Biochemist: How does a small protein cover a stretch of greasy helix surface while accommodating the charged side chains scattered around it? That is the problem at this site on the sigma-54 factor interaction domain of NorR, the anaerobic nitric oxide reductase transcription regulator of Aliivibrio fischeri.

The target sequence is: MIGESLAMQELQANINAVANTELSVLITGETGVGKELVASALHQRSTRAQQNLVYLNCAALPESVAESELFGHVKGAFTGAISNRKGKFESADNGTLFLDEIGELSLALQAKLLRVLQYGDIQRIGDDNHIKVNTRIIAATNKTLSDEVKNGDFRADLYHRLSVFPIFVPPLRDRGNDVTLLVGYFAEKSRIKLAATSIRITPEAITLLNDYSWPGNIRELEHVISRAAV

The starting minibinder, 73 residues long, is: QSFIGNMTYKDLDEFFAQFNVDISAKDGKVRIVGIRKSDPSEKYDETLDYDSAEDFREKLADLLFMFVFLYAN

Structure prediction before any mutation:
Amino acid sequence: MIGESLAMQELQANINAVANTELSVLITGETGVGKELVASALHQRSTRAQQNLVYLNCAALPESVAESELFGHVKGAFTGAISNRKGKFESADNGTLFLDEIGELSLALQAKLLRVLQYGDIQRIGDDNHIKVNTRIIAATNKTLSDEVKNGDFRADLYHRLSVFPIFVPPLRDRGNDVTLLVGYFAEKSRIKLAATSIRITPEAITLLNDYSWPGNIRELEHVISRAAV
Amino acid sequence: QSFIGNMTYKDLDEFFAQFNVDISAKDGKVRIVGIRKSDPSEKYDETLDYDSAEDFREKLADLLFMFVFLYAN
Repeated sequence: MIGESLAMQELQANINAVANTELSVLITGETGVGKELVASALHQRSTRAQQNLVYLNCAALPESVAESELFGHVKGAFTGAISNRKGKFESADNGTLFLDEIGELSLALQAKLLRVLQYGDIQRIGDDNHIKVNTRIIAATNKTLSDEVKNGDFRADLYHRLSVFPIFVPPLRDRGNDVTLLVGYFAEKSRIKLAATSIRITPEAITLLNDYSWPGNIRELEHVISRAAV
Repeated sequence: QSFIGNMTYKDLDEFFAQFNVDISAKDGKVRIVGIRKSDPSEKYDETLDYDSAEDFREKLADLLFMFVFLYAN
């Protein structure tokens, strides 16, 4: 209980401390704990809030596709490269690049990422020209990267560059009763169609909410509404 | 105990009354859009993937928690 409250207080303090800086941030936590939401909050509270926040999930793609997504390519760089294409680093220039599941990058791509962090430039696949980028990096992982370094699966030098400011996101089970409170609140609102509320919930969302059992089912709420209307 | 404190349903009513809020589920994605009535530049617009009714509720809780967390102050 106390540890849950402290963990969320630490999360807010960490976001407030680093958001308006140029520091790289490493967000850690279990899959599905909302690391992308923390990245969005960091960007929105930063001096780059009006610039692009660009997303890449490092786990979703084979290495060659991930390389092209990050760095872009020129026409003819490989079979299927029918046009020039910007990478995510260029798209995030002067903005923020959020790299989700950073522990899934190949060692080869980790080396290329490190050079961008060190020198502030990239090369498109198939092009010798260097392109300068000024991109803030926010990275996320569900892995313990220090263990991945010990296992030879992650570069120590890259880990050091990414972990300038670590932020831990606690899982929902460590956040007290907030899940039940928030879901119960909106389940009740989905059953009470009051014109005075500014909350709209689509029919599919209502169906999914109603798969949750809680006191005050729709018949009870309708009874309360009918009495109040008298 | 929790970060959003000891908020009651009345406290949540007061908070969310400041916004126009849309909650939707479509194609395995849950989305919340919250736009502050007094300042439409204050916009929360976030989407997560879900793969079951239970996962939907967990993802919705994450979105709602972050919405309150970001805009309660």

Structural biologist: The structures and binding effects here are all computed, and only experiments could confirm them. The binder lays two helices against the target and pairs its first strand with the target's backbone from S198 to T202. Each step mutates the incumbent, the best design so far, and is judged against it.

Biochemist: Take K26→R, on that first strand. The lysine has no lasting contact with the target.

Structural biologist: Computed binding is essentially unchanged, so the incumbent stays. Arginine finds no steady partner either, which probably explains the indifference.

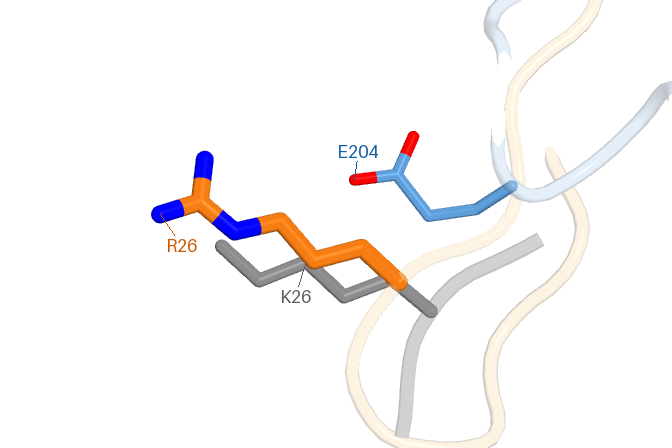
K26→R near target E204, with the old side chain gray, the new one orange and target residues blue. Dashes in these pictures mark polar contacts in a single prediction; the text counts only contacts that most of the models share.

Biochemist: What about F69→L, in the binder's second helix? The phenylalanine rests against target Q12 and I15.

Structural biologist: Computed binding goes up sharply, and this becomes the incumbent. Leucine contacts target L11 and Q12, and its backbone hydrogen-bonds to Q12. Elsewhere, binder M7 replaces I4 against target D178 and L182. The smaller side chain may let the helix settle more comfortably.

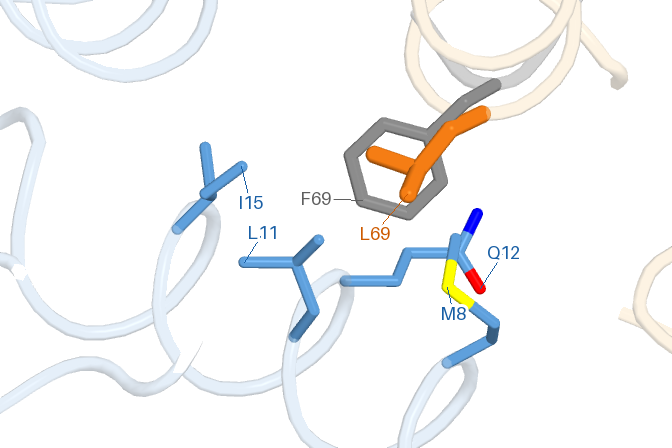
F69→L beside target M8, L11, Q12 and I15.

Biochemist: Earlier in that helix, alanine just grazes target L208. What does A53→D do?

Structural biologist: Computed binding probably goes down, and alanine stays. Aspartate lies against L208 but brings its negative charge close to target D211, a plausible source of repulsion.

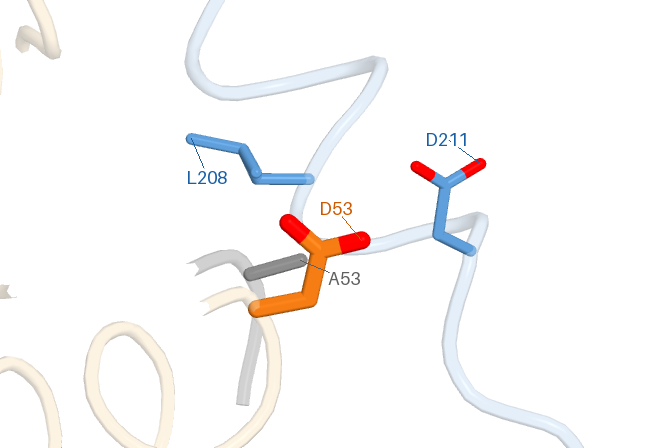
A53→D with target L208 and D211.

Biochemist: Suppose A53→D comes with I4→L, in the binder's N-terminal loop, where isoleucine touches target M8.

Structural biologist: The pair is computed to be unfavorable, with some doubt, and is dropped. Leucine reaches target D178 and L182, while the aspartate again sits near target D211. Repulsion may persist, though the loop also rearranges.

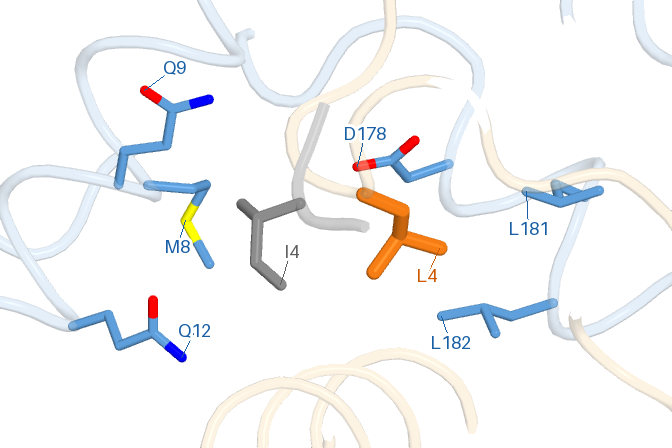
I4→L among target M8, D178, L181 and L182.

Biochemist: And L70→W? This second-helix leucine nestles against target I15, A41 and R45.

Structural biologist: Computed binding goes down a long way, so leucine remains. Tryptophan keeps target A41 and the backbone hydrogen bond to R45, and adds Q44, but loses the packing against I15 and R45. The ring may be too bulky to sit where leucine does.

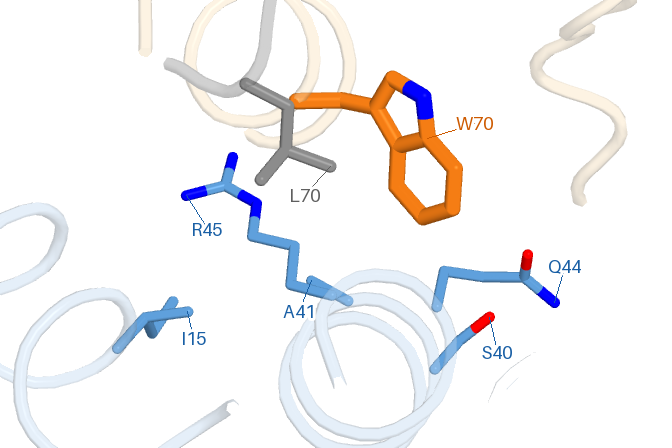
L70→W with target I15, A41, Q44 and R45.

Biochemist: How about I4→L with R36→K? The isoleucine contacts target M8, and the arginine, on the binder's second strand, has no stable target partner.

Structural biologist: Computed binding probably goes down, and neither is kept. Leucine meets target D178, L181 and L182, and lysine stays unengaged. Binder M7 and L12 both lose target L182, so the loop may merely be trading contacts.

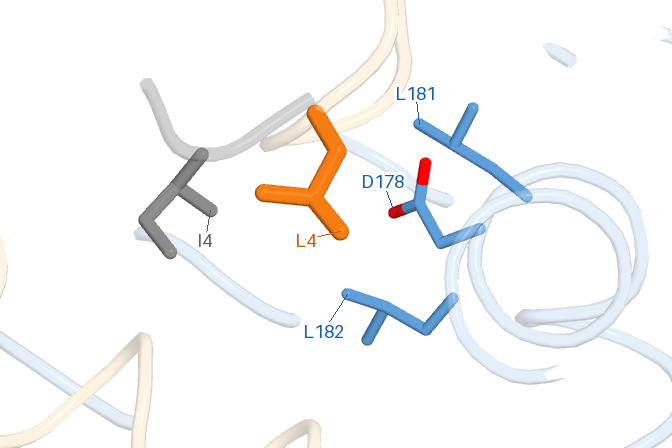
I4→L near target D178, L181 and L182, with the old binder overlaid on the new pose.

Biochemist: Now combine I4→L, N20→D and M66→F. Isoleucine still touches target M8, the first-strand asparagine brushes target S198, and the second-helix methionine lies on target L37 and V38.

Structural biologist: This step is computed to be favorable, and all three enter the incumbent. Phenylalanine keeps methionine's partners and adds target G34 and V169. Leucine retains M8 and makes backbone hydrogen bonds to target G3 and D178, while aspartate remains peripheral. Fuller hydrophobic coverage by the ring is an attractive explanation, but no mutation here is isolated.

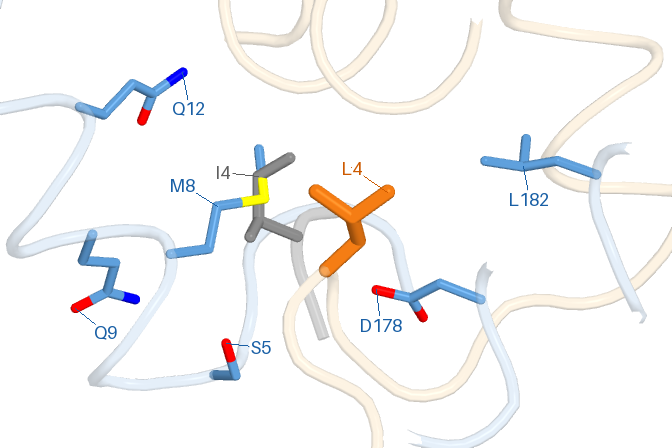
I4→L with target S5, M8, D178 and L182.

Biochemist: With that leucine against target M8 and D178, what happens on L4→F?

Structural biologist: Computed binding goes down, and leucine is retained. Phenylalanine still touches M8, but its backbone bonds to target Q9 in place of G3 and D178. The larger side chain seems to push the loop into a different arrangement.

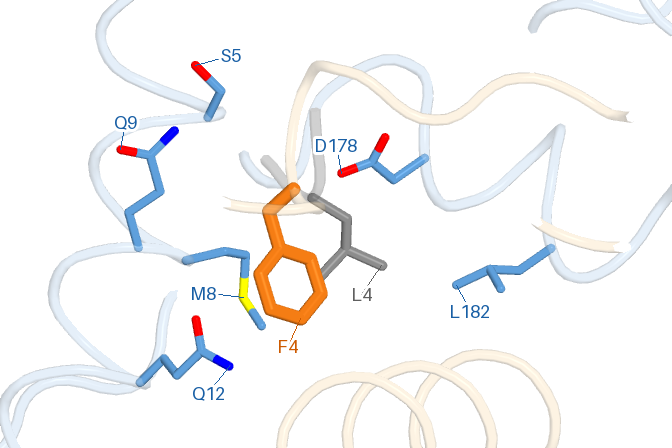
L4→F near target M8, Q9 and D178.

Biochemist: Consider F3→L, N6→S and Y9→K together. In the loop, phenylalanine contacts target A7, M8, L11, P170 and R175, and asparagine hydrogen-bonds to target M1 and E4. The first-helix tyrosine lies against target L181, Y185, E188 and V224.

Structural biologist: The set is computed to be strongly unfavorable and is discarded. Serine still bonds to M1 and E4, but leucine gives up M8, L11 and P170. Lysine keeps only Y185 and approaches the target's positive K189. Lost packing and repulsion could both contribute.

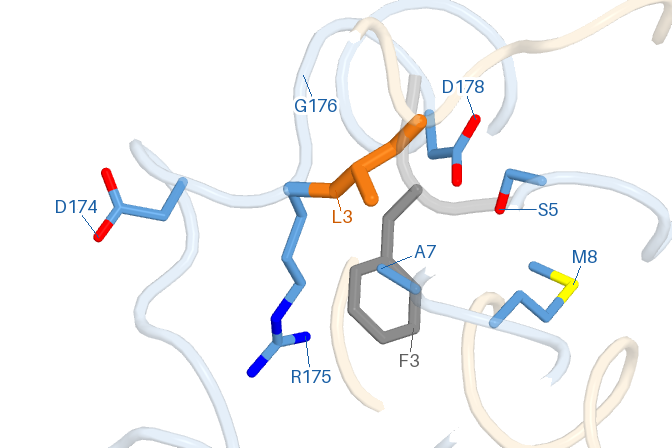
F3→L with target A7, M8, R175 and D178.

Biochemist: What about N6→W alone, replacing the asparagine that bonds to target M1 and E4?

Structural biologist: Computed binding goes down steeply, so the incumbent stands. Tryptophan leans on M1 without those hydrogen bonds, and binder F3 loses target A7 and L11. A small polar residue here may help position the whole loop.

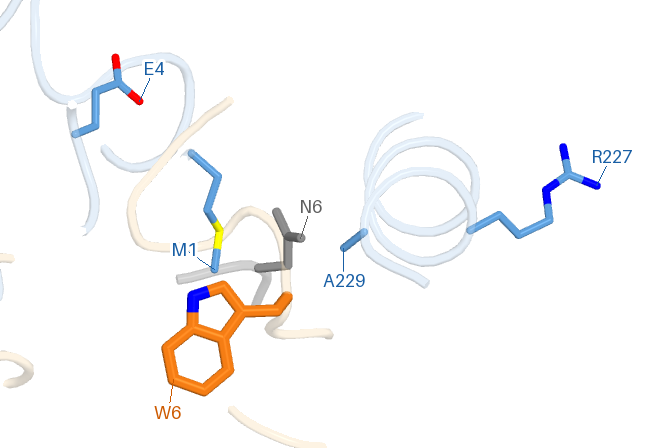
N6→W near target M1, E4, R227 and A229.

Biochemist: Then F3→P, L4→I and D20→N? Phenylalanine sits in the patch around target M8 and L11, leucine contacts target M8 and D178, and aspartate skims target S198.

Structural biologist: Together they are computed to be very unfavorable, and none is carried forward. Proline moves to target M1 and I2, isoleucine meets target I2, D178 and L181, and asparagine stays marginal. Losing the aromatic ring and constraining the backbone may unseat the loop, though the effects cannot be separated.

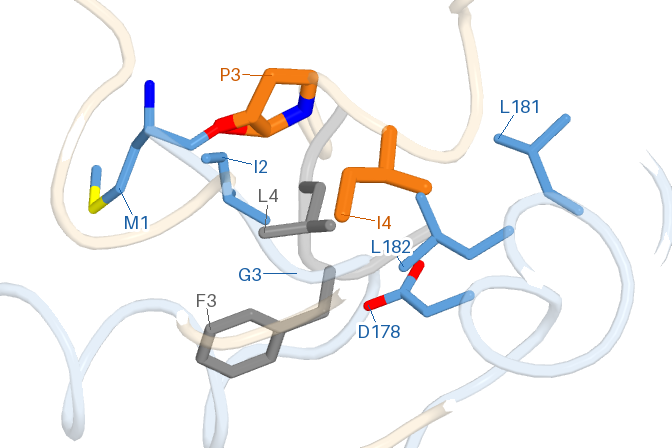
F3→P and L4→I near target M1, I2, D178 and L181, with the old binder overlaid on the new pose.

Biochemist: On the first strand, alanine fits against target E204 and A205, and its backbone bonds to target T202. How does A25→H fare?

Structural biologist: Computed binding goes down by a wide margin, and alanine stays. Histidine adds contact with target L208 and a hydrogen bond to E204's backbone, but the bond to T202 disappears. Its bulk may disturb the end of the paired strand, despite the extra contacts.

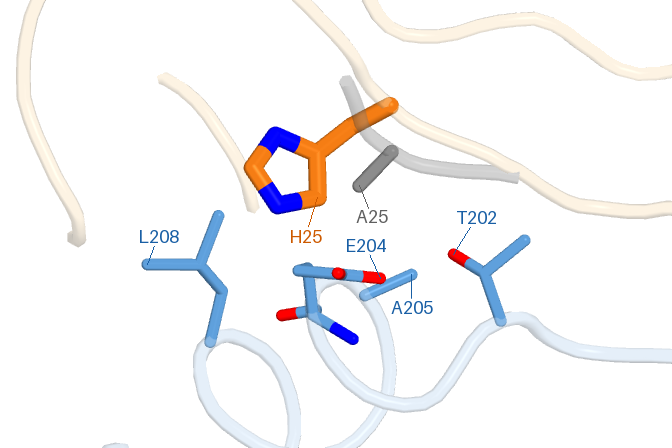
A25→H with target T202, E204, A205 and L208.

Biochemist: What of F56→I with R57→F, in the second helix? Phenylalanine covers target A205, L208 and L209, while arginine touches target Y212 and bonds to the backbone of target D211.

Structural biologist: That is computed to be highly unfavorable and is set aside. The binder shifts its pose. Isoleucine scarcely reaches the target, and the new phenylalanine meets target V179, V183, W214 and L221. Vacating the patch around L209 may be costly, but either mutation could drive the shift.

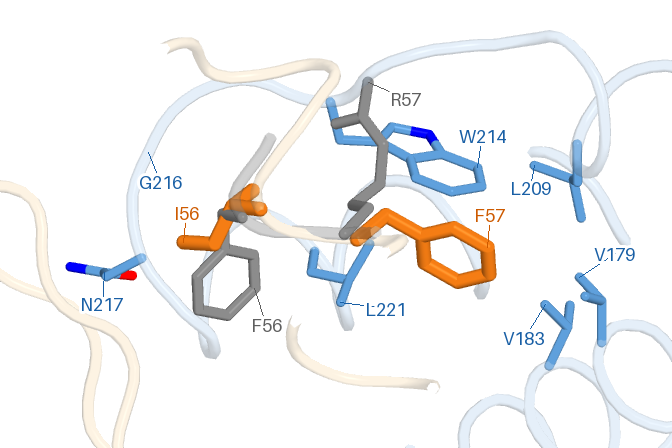
F56→I and R57→F among target V179, V183, L209, W214 and L221.

Biochemist: And D20→N with Y71→L? The aspartate only brushes target S198, and the second-helix tyrosine grazes target Q44 and R45.

Structural biologist: Computed binding goes up, and both join the incumbent, restoring the original residue at 20. Neither new side chain makes much contact, so local packing does not explain the gain. Elsewhere, binder Q1 and F3 gain backbone hydrogen bonds to target N177 and D174, and binder V68 reaches target L182. The effect may be indirect.

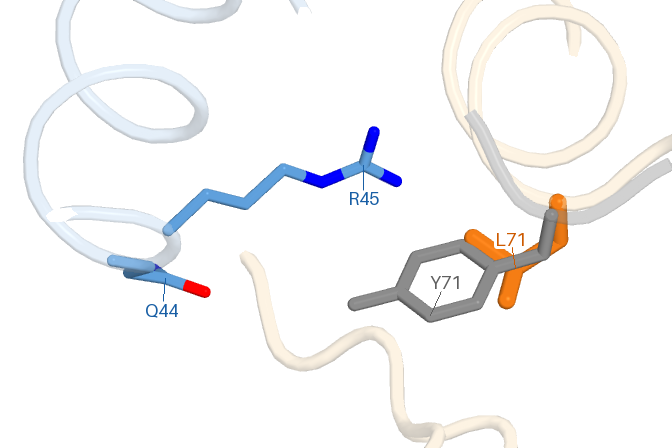
Y71→L beside target Q44 and R45.

Biochemist: What does F56→E do by itself, where the ring covers target A205, L208 and L209?

Structural biologist: Computed binding goes down heavily, and phenylalanine is kept. Glutamate holds on to L208 alone. A carboxylate is costly to strip of water, and this nonpolar patch probably offers little in return.

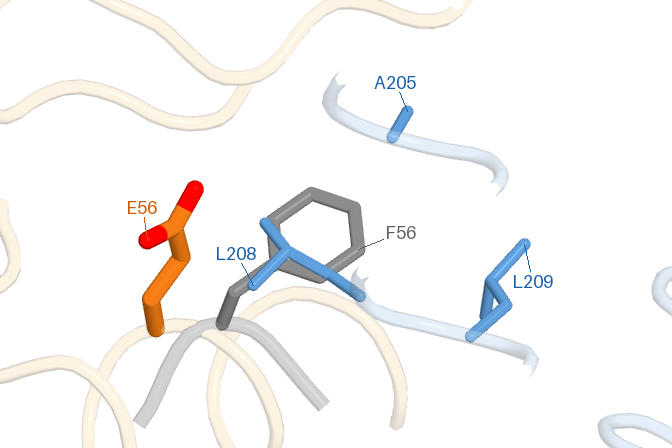
F56→E with target A205, L208 and L209.

Biochemist: How about G5→A with F19→H? The loop glycine lightly touches target M1, E4, S5 and D178, and the first-strand phenylalanine bonds through its backbone to target S198.

Structural biologist: The pair is computed to be markedly unfavorable and is not adopted. Both new residues make only glancing contact, the bond to S198 is lost, and binder Q1 loses its backbone bonds to target G176 and N177. The loop may need glycine's flexibility, or the strand may need phenylalanine's support.

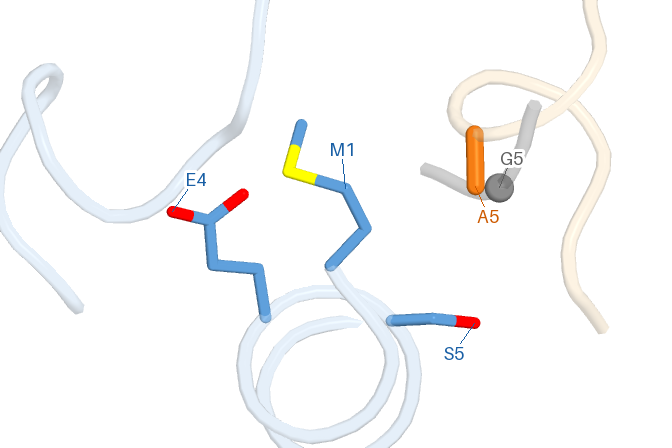
G5→A near target M1, E4 and S5.

Biochemist: And L63→S, where the second-helix leucine rests on target L37?

Structural biologist: Computed binding probably goes down, so leucine stays. Serine hardly reaches L37, presumably being too short and polar to cover it.

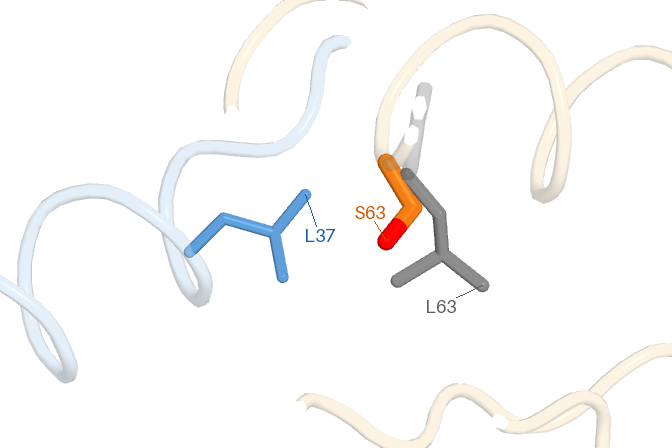
L63→S beside target L37.

Biochemist: Which design comes out best overall?

Structural biologist: The one carrying I4→L, M66→F, F69→L and Y71→L. Its computed binding is far above that of the starting design, and its interface is predicted with confidence.

Its sequence is: QSFLGNMTYKDLDEFFAQFNVDISAKDGKVRIVGIRKSDPSEKYDETLDYDSAEDFREKLADLLFFFVLLLAN

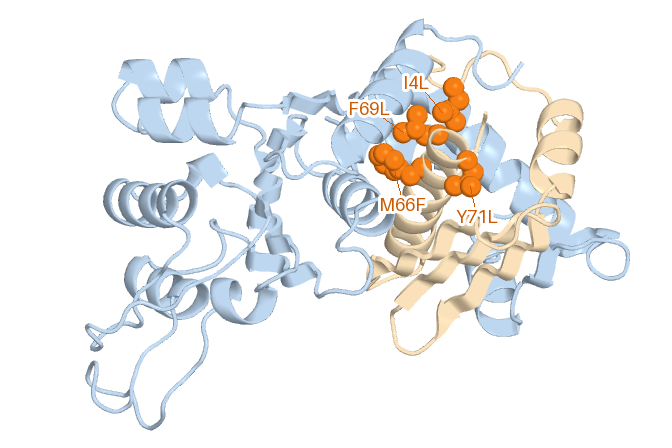
The whole final complex, with the target pale blue, the binder pale orange and side chains that differ from the start as orange spheres.

Biochemist: So what does this target want from a binder?

Structural biologist: The predictions favor hydrophobic side chains sized to their patches. On the binder's second helix, that means phenylalanine at 56 over target A205, L208 and L209, leucine at 69 against target M8 and L11, and leucine at 70 against target I15 and A41. Around target L37, leucine probably suits 63, and phenylalanine at 66 is supported as part of a combination. On the first helix, binder Y9, L12 and F16 cover target L181, L182, Y185 and F186. Binder D13 and D62 form salt bridges with target K189 and R175.

They also favor preserving backbone hydrogen bonds. Binder V21 and I23 pair with target S198, R200 and T202, with a small alanine at 25. The best design's loop combines F3, L4, G5 and N6: aromatic, aliphatic, flexible and polar in turn.

The predictions argue against extra bulk at binder positions 4, 6, 25, 69 and 70, against a carboxylate at 56, and probably against an acid at 53 beside target D211. Lysine at 9, near target K189, is also suspect, though it appears only alongside other mutations.